The target is a SPOR domain-containing protein from an unclassified Moorena.

Target sequence: MPKQQVVTGHKTTAPPPSQSTKINYYVILDDGSSSGLAKARKIVPGAFLGRFPQGMRIQMGAFRNEAKANALANQLRQQGMSVSIYIP

Starting minibinder: SLKERKIAEIIEEATDIAVDMLRQGILEDKYLDLLARQTVKYEADDKGLADLSEKEIDEAVKEVLRRVAAN

The two are predicted to dock like this:
């Protein structure tokens, strides 16, 4: 009886159709109020209000590097802020 | 030069972030300059270019804004 041929598990696929697999990390506060923005700007002068899926939130930074986003988020949390990282 | 290559990377990364935020409706146009400056500074720090002058930052932001407008 002929043996079952083994189908190899490796696959050489065509290149991905896009080079846009990059991920963005947005460090946001749970607060979206004007008083929260004023407080946030004392720490991050470039903070601004953005419309995120969760609602209006204060954006503190945008990164291509998850470790950098986590570092900022942890710093802000140690200062008593309620912080999330949004990944689109 | 190495510095010029790093600045080009900073501009590309900052442009990509700004375009993404605009496409998702997160970023209002009035905050585009602010976002561009924020991301240029964060990316410069990440790449070890903490010594960029304000003029160099201004020129990088100008190029980011130009590329965003071309998208």
């Amino acid at each position: 009886m002929p043996k079952q041929q083994v189908v190899t598990g490796h696959k050489t696929t065509a290149p991905p159709p896009s080079q846009s697999t990059k991920i963005n990390y947005y460090v946001i506060l749970d607060d979206g109020s004007s008083s929260g923005l004023a407080k946030a700007r004392k720490i991050v002068p470039g903070a601004f209000l953005g419309r995120f899926p969760q609602g209006m939130r204060i954006q503190m930074g945008a990164f291509r590097n998850e470790a950098k986003a986590n570092a900022l988020a942890n710093q802000l949390r140690q200062q008593g802020m309620s912080v999330s990282i949004y990944i689109p | 030069s190495l510095k010029e290559r790093k600045i080009a990377e900073i501009i590309e990364e900052a442009t990509d972030i700004a375009v993404d935020m605009l496409r998702q409706g997160i970023l209002e146009d009035k905050y585009l300059d602010l976002l561009a400056r924020q991301t240029v500074k964060y990316e410069a720090d990440d790449k070890g270019l903490a010594d960029l002058s304000e003029k160099e930052i201004d020129e990088a932001v100008k190029e980011v804004l130009r590329r965003v407008a071309a998208n």

Everything said here about structures and binding comes from computational prediction, not measurement.

Problem: The binder's Lys62, in helix 3, has no lasting contact with the target. What does Lys62Glu do?

Solution: The mutant ranks better and becomes the working design. Glu62 also stays clear of the target, though binder Gln24 gains a hydrogen bond to target Tyr26. The contacts do not explain how this distant charge reversal helps.

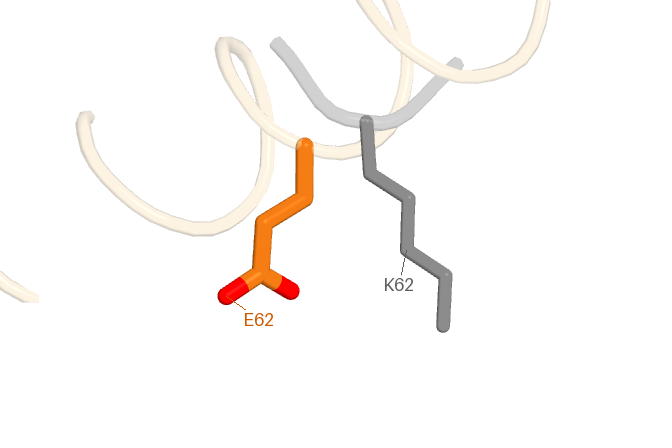
Lys62Glu, with the old side chain gray and the new one orange; target residues, blue in other close-ups, are too distant to appear. Each close-up shows one of several predicted models, with close polar atoms joined by dashes; a bond that most other predictions lack is treated as absent in the text.

Problem: Binder Gln24, in helix 1, hydrogen-bonds to target Tyr26 and rests against Pro88. How does Gln24Ile fare?

Solution: Predicted affinity is far lower, so Gln24 stays. Isoleucine still meets target Pro88, but its side chain cannot form hydrogen bonds. Hydrophobic contact alone seems a poor substitute for the amide's link to Tyr26.

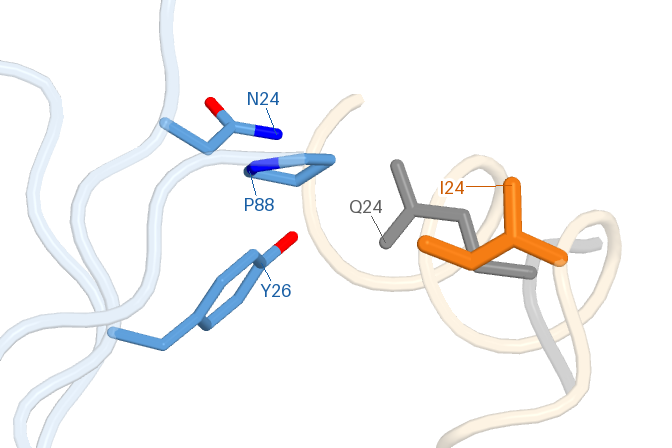
Gln24Ile beside target Asn24, Tyr26 and Pro88.

Problem: In binder helix 1, Ile17 leans on target Arg64, while Asp20 forms a salt bridge with that arginine and a hydrogen bond with target Asn24. Gly25, in the binder's loop, grazes target Arg51. What happens with Ile17Glu, Asp20Gln and Gly25Tyr together?

Solution: The mutant ranks far worse and is dropped. It cannot be placed reliably on the target, so its contacts are unknown. Putting a charge at hydrophobic position 17 is one plausible cause, but the three changes cannot be separated.

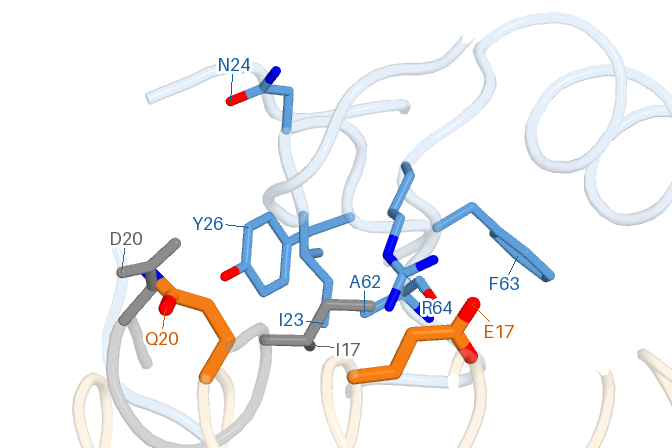
Asp20Gln and Ile17Glu, with target residues including Asn24, Phe63 and Arg64.

Problem: Thr39, in binder helix 2, only brushes target Ala62. What comes of the bulkier Thr39Tyr?

Solution: It is computed to be strongly unfavorable, and Thr39 remains. Tyrosine presses against target Ala62 and some contacts appear elsewhere, but binder Asp20 loses its salt bridge to target Arg64, and binder Gln24 its hydrogen bond to target Tyr26. Making room for the ring may shift helix 1.

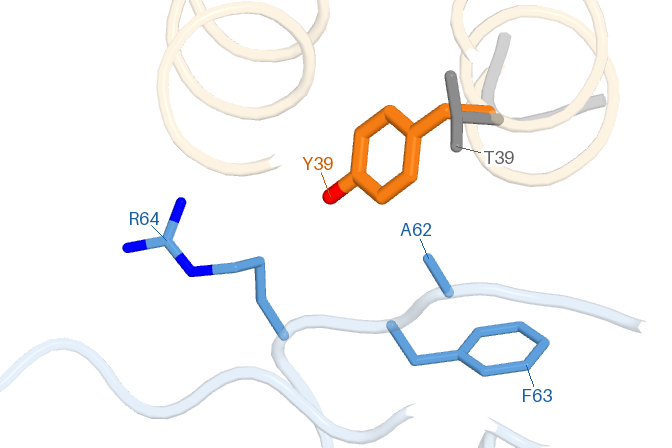
Thr39Tyr near target Ala62, Phe63 and Arg64.

Problem: Binder Leu34, in helix 2, lightly touches target Arg41, Pro45 and Gly46. How does Leu34Phe compare?

Solution: It ranks far worse and is set aside. The ring lies against target Arg41, Gly46 and Phe48, while the salt bridge to target Lys68 passes from binder Asp45 to Asp46. The extra bulk may nudge the helix out of position, despite the fuller local contact.

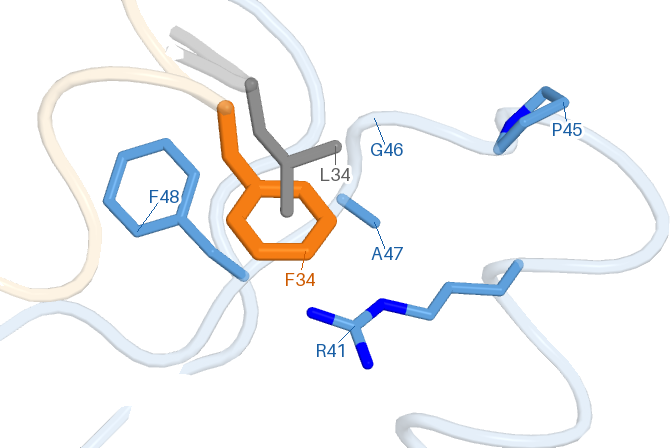
Leu34Phe with target Arg41 and the stretch from Pro45 to Phe48.

Problem: Binder Glu13, in helix 1, forms a salt bridge with target Arg64, Gly25 skims target Arg51, and Leu35, in helix 2, sits against target Phe48. What do Glu13Gln, Gly25Gln and Leu35Met do together?

Solution: The set is predicted to be very damaging and is not kept. Gln13 has no stable partner, Gln25 makes a backbone hydrogen bond to target Arg51, and Met35 still meets Phe48. Binder Asp16 loses its salt bridge to target Lys22, and binder Gln38 its hydrogen bond to target Gln59. Those losses may matter, but no single change can be blamed.

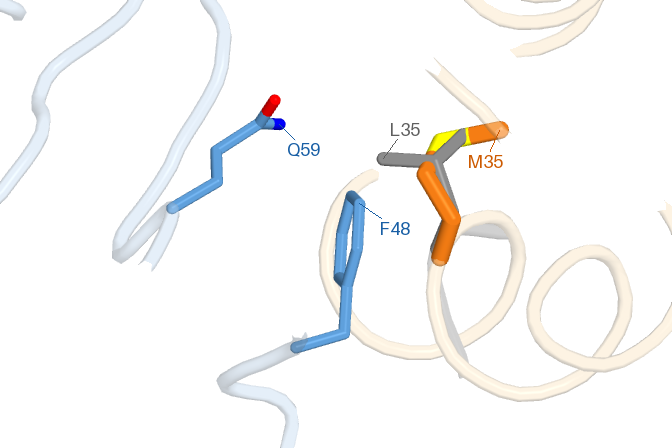
Leu35Met next to target Phe48 and Gln59.

Problem: From helix 2, binder Gln38 hydrogen-bonds to target Gln59 and the backbone of Met60. What is the effect of Gln38Ser?

Solution: Predicted affinity is much lower, and the working design keeps Gln38. Serine makes no persistent target contact, and helix 1 also loses polar links to target Arg64 and Asn24. Although serine can form hydrogen bonds, it is probably too short to reach this target strand.

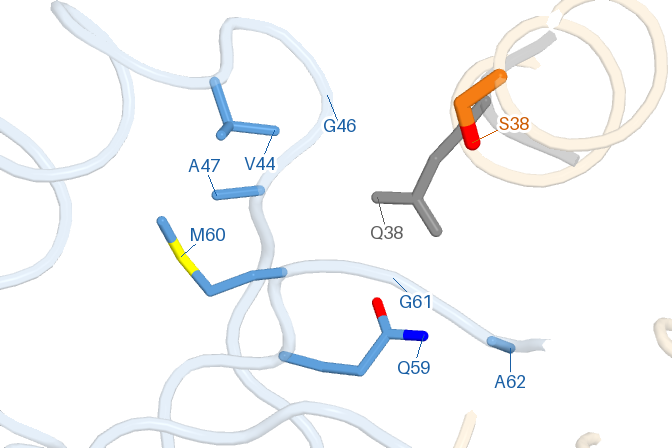
Gln38Ser among target residues including Gly46, Gln59 and Met60.

Problem: Binder Asp20 has a hydrogen bond to target Asn24 and a salt bridge to Arg64. Where does Asp20Leu rank?

Solution: It ranks about the same, so Asp20 stays. Leucine settles against target Lys22, Ile23 and Asn24, and binder Ile17 picks up a backbone hydrogen bond with Asn24. These new contacts appear to offset the lost polar ones.

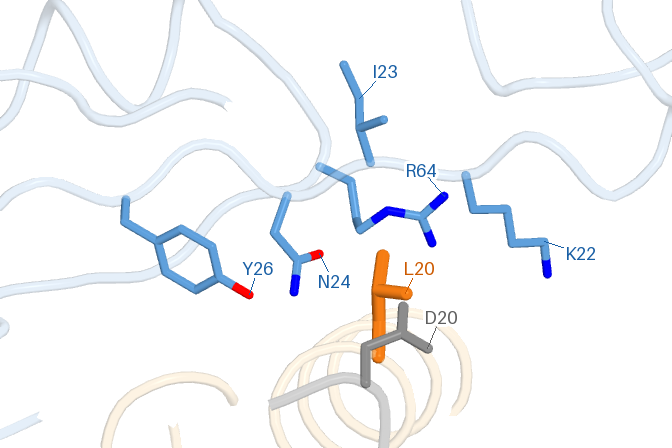
Asp20Leu with target Lys22, Ile23, Asn24, Tyr26 and Arg64.

Problem: Binder Leu34 has only glancing contact with target Arg41, Pro45 and Gly46. What about the more flexible Leu34Met?

Solution: This is computed to be unfavorable, and leucine is retained. Methionine just skims target Arg41, Gly46 and Ala47. It may pay for its flexibility without gaining firm contact, and leucine's compact shape seems to fit better than either replacement.

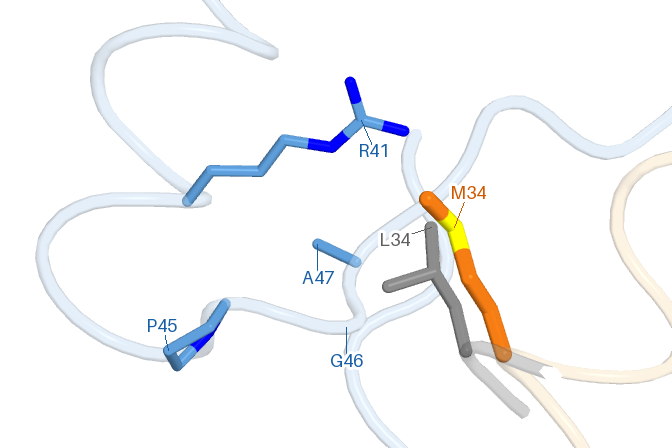
Leu34Met near target Arg41, Pro45, Gly46 and Ala47.

Problem: The amide of binder Gln38 bonds to target Gln59 and the Met60 backbone. How does the similarly sized Gln38Glu do?

Solution: The mutant ranks far worse and is discarded. Glutamate touches target Gly46 but makes neither hydrogen bond, and binder Met21 loses contact with target Phe48. Unlike an amide, a carboxylate cannot donate a hydrogen bond. Together with serine, this suggests the site needs both reach and a donor.

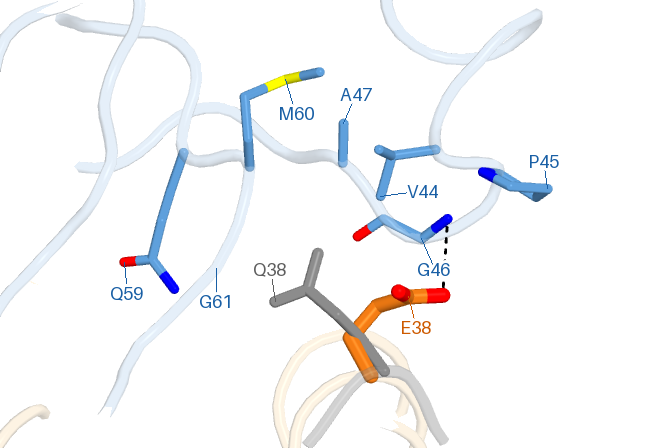
Gln38Glu with target residues including Gly46, Gln59 and Met60.

Problem: Binder Gly25 grazes target Arg51, Gln38 bonds to target Gln59 and Met60, and Asp45, in helix 2, pairs with target Lys68. What follows from Gly25Pro, Gln38Ile and Asp45Tyr?

Solution: The combination is predicted to be severely damaging and is left behind. No dependable bound arrangement emerges. Losing the Gln38 amide could be enough, judging by the single mutants, though a stiffer loop or the missing charge may contribute.

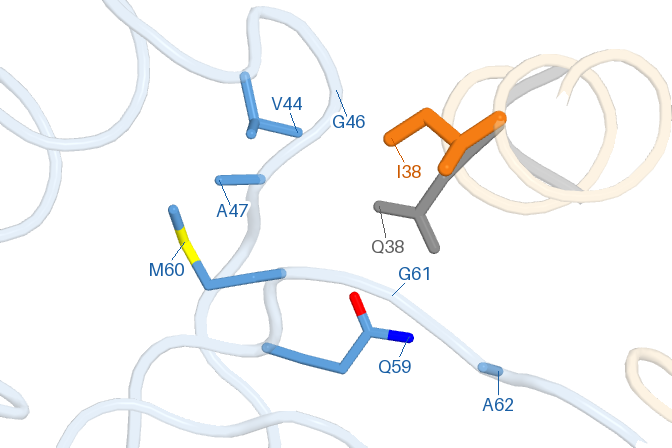
Gln38Ile, overlaid on the working design's pose, near target Gly46, Gln59 and Met60.

Problem: In the binder's loop, Ile26 nestles against target Tyr26 and Phe52 and shares a backbone-to-backbone hydrogen bond with target Arg51. What does Ile26Thr do?

Solution: Predicted affinity is far lower, so isoleucine stays. Threonine makes only faint contact with target Tyr26 and Arg51, and the backbone bond is gone. A larger, fully hydrophobic side chain probably seats the loop against the aromatic rings, aligning the two backbones.

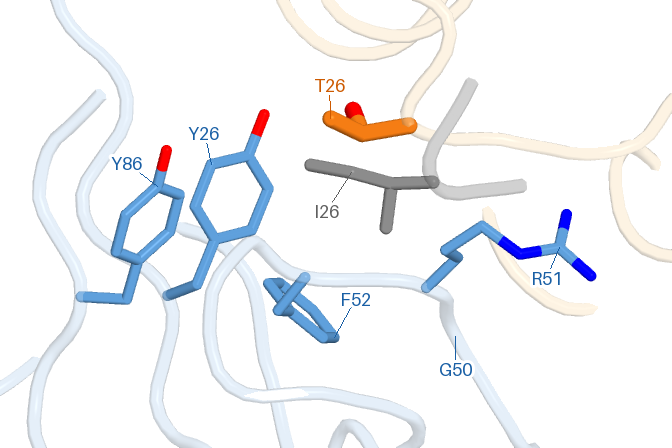
Ile26Thr beside target Tyr26, Gly50, Arg51, Phe52 and Tyr86.

Problem: Binder Tyr31, in helix 2, lies against target Phe48. How does Tyr31Asn fare?

Solution: The change is computed to be favorable and joins the working design. Asn31 still contacts target Phe48. Helix 1 rearranges its contacts: binder Ile17 takes over from Asp20 in bonding to target Asn24, and binder Asp16 loses its salt bridges. The large ring is apparently dispensable, but these mixed shifts do not clearly explain the gain.

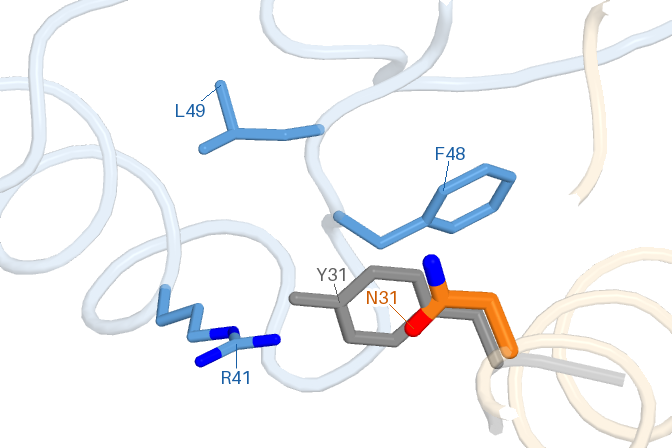
Tyr31Asn with target Arg41, Phe48 and Leu49.

Problem: Binder Glu13 now rests against target Arg64 without a salt bridge. What happens with Glu13Val?

Solution: It is predicted to be tolerated, ranking about level, and is not adopted here. Valine also rests against target Arg64, whose salt bridge moves from binder Asp20 to Asp16. Position 13 seems able to do without a charge, perhaps because nearby aspartates can pair with the arginine.

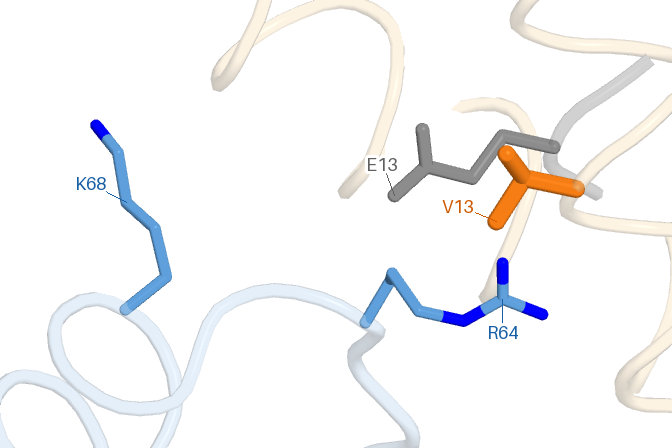
Glu13Val near target Arg64 and Lys68.

Problem: Asp33, in binder helix 2, has no regular partner on the target. Does Asp33Glu make a difference?

Solution: The mutant ranks worse, so Asp33 remains. Glu33 does not engage the target either. Binder Asn31 gains a hydrogen bond to the backbone of target Leu49, while binder Glu43 loses a salt bridge to target Lys68. The contacts offer no clear cause.

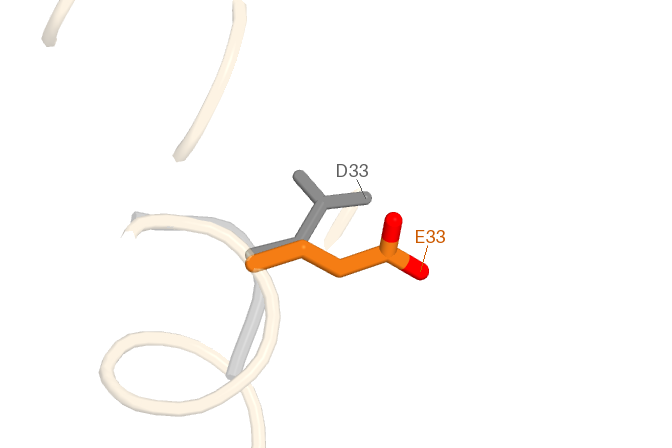
Asp33Glu, with no target residue near enough to show.

Problem: Binder Tyr42, in helix 2, hydrogen-bonds to the backbone of target Met60 and fits against Gly61, Phe63 and Leu72. What is the result of Tyr42Glu?

Solution: It is computed to be highly unfavorable and is rejected. Of those target partners, glutamate keeps only Phe63. Tyrosine likely suits the site because its ring covers a nonpolar patch while its hydroxyl reaches the backbone, a pairing that glutamate cannot reproduce.

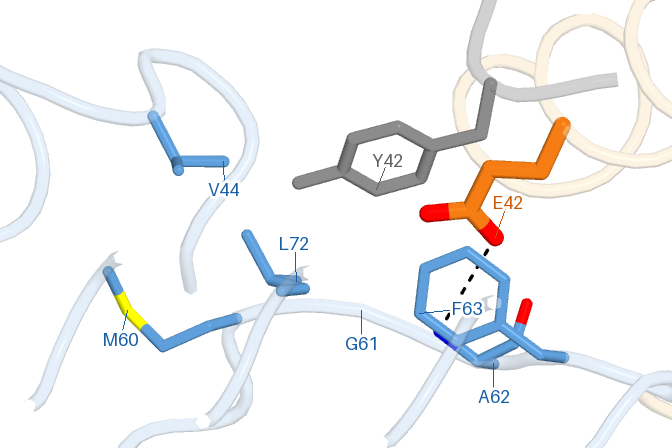
Tyr42Glu among target residues including Met60, Gly61, Phe63 and Leu72.

Problem: Binder Glu13 touches target Arg64, while Asp33 and helix 3's Glu54 make no sustained target contact. How do Glu13Val, Asp33Glu and Glu54Lys perform together?

Solution: Predicted affinity is essentially unchanged, and the working design stands. Val13 keeps the Arg64 contact, and the other two stay off the target. Since Asp33Glu alone ranks worse, its companions may compensate, though how is unclear.

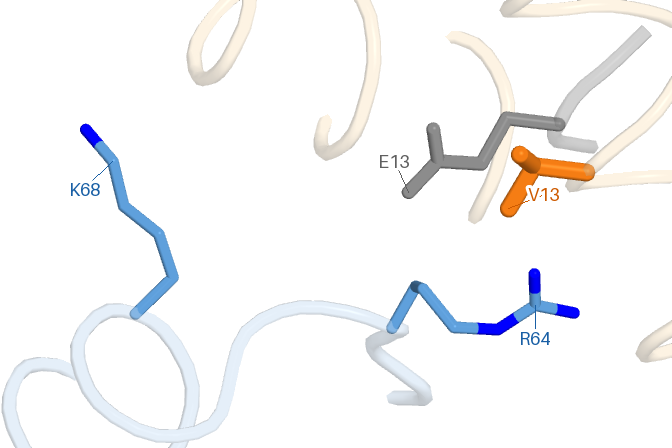
Glu13Val in this triple mutant, with target Arg64 and Lys68.

Problem: Binder Glu12, in helix 1, and Val61, in helix 3, have no consistent target contact, while Glu13 leans on target Arg64. What do Glu12Lys, Glu13Val and Val61Thr bring?

Solution: The trio is predicted to be advantageous and is carried forward. Val13 lies against target Arg64, Thr61 stays off the interface, and Lys12 sits near the like-charged target Lys22, normally a drawback. Binder Asp16 regains a salt bridge to target Arg64, Asp20 replaces Ile17 in bonding to target Asn24, and Asp45 replaces Glu43 at target Lys68. Glu13Val alone is neutral, so the gain probably involves the other changes, but neither is isolated.

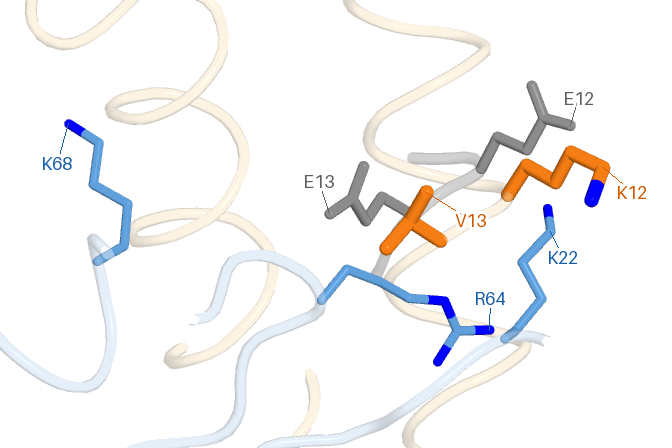
Glu13Val and Glu12Lys near target Lys22, Arg64 and Lys68.

This mutant is the best design overall. It carries Glu12Lys, Glu13Val, Tyr31Asn, Val61Thr and Lys62Glu, ranks far better than the start, and has a confidently predicted interface.

Final sequence: SLKERKIAEIIKVATDIAVDMLRQGILEDKNLDLLARQTVKYEADDKGLADLSEKEIDEATEEVLRRVAAN

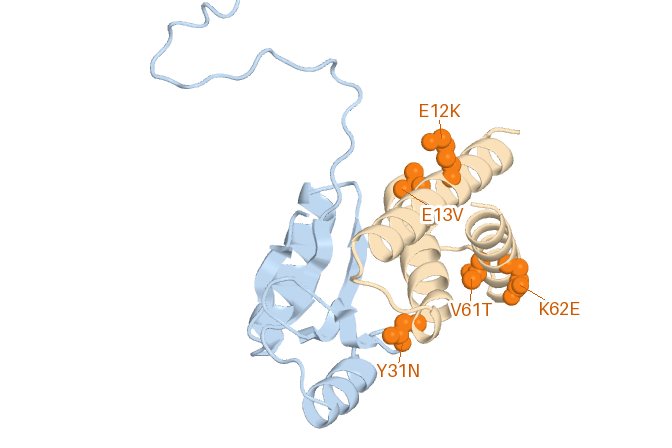
The final complex, with the target pale blue, the binder pale orange and the side chains that differ from the start as orange spheres.

The predictions favor a binder that meets the target's strands with a few well-matched side chains. On helix 2, position 38 calls for glutamine, whose amide reaches target Gln59 and the Met60 backbone. Position 42 calls for tyrosine, which bonds to that same backbone residue and covers target Gly61 and Phe63. In the loop, hydrophobic Ile26 is favored against target Tyr26 and Phe52, with nearby Gln24 supplying a hydrogen bond to Tyr26.

Around these anchors, the favored design covers target Phe48 with Leu27, Asn31 and Leu35, and sets Ile17 against target Ala62, Phe63 and Arg64. Its aspartates face the positively charged target Arg64 and Lys68. There is some freedom here, as binder position 13 accepts valine or glutamate, and position 20 accepts aspartate or leucine.

The predictions argue against shortening or charging Gln38, replacing Tyr42 with an acid, making Ile26 smaller and polar, or removing the amide of Gln24. They also disfavor aromatic bulk at binder positions 34 and 39, even though it adds local contact. Positions off the interface deserve checking too, since changes at 33 and 62 shift the ranking without any lasting contact of their own.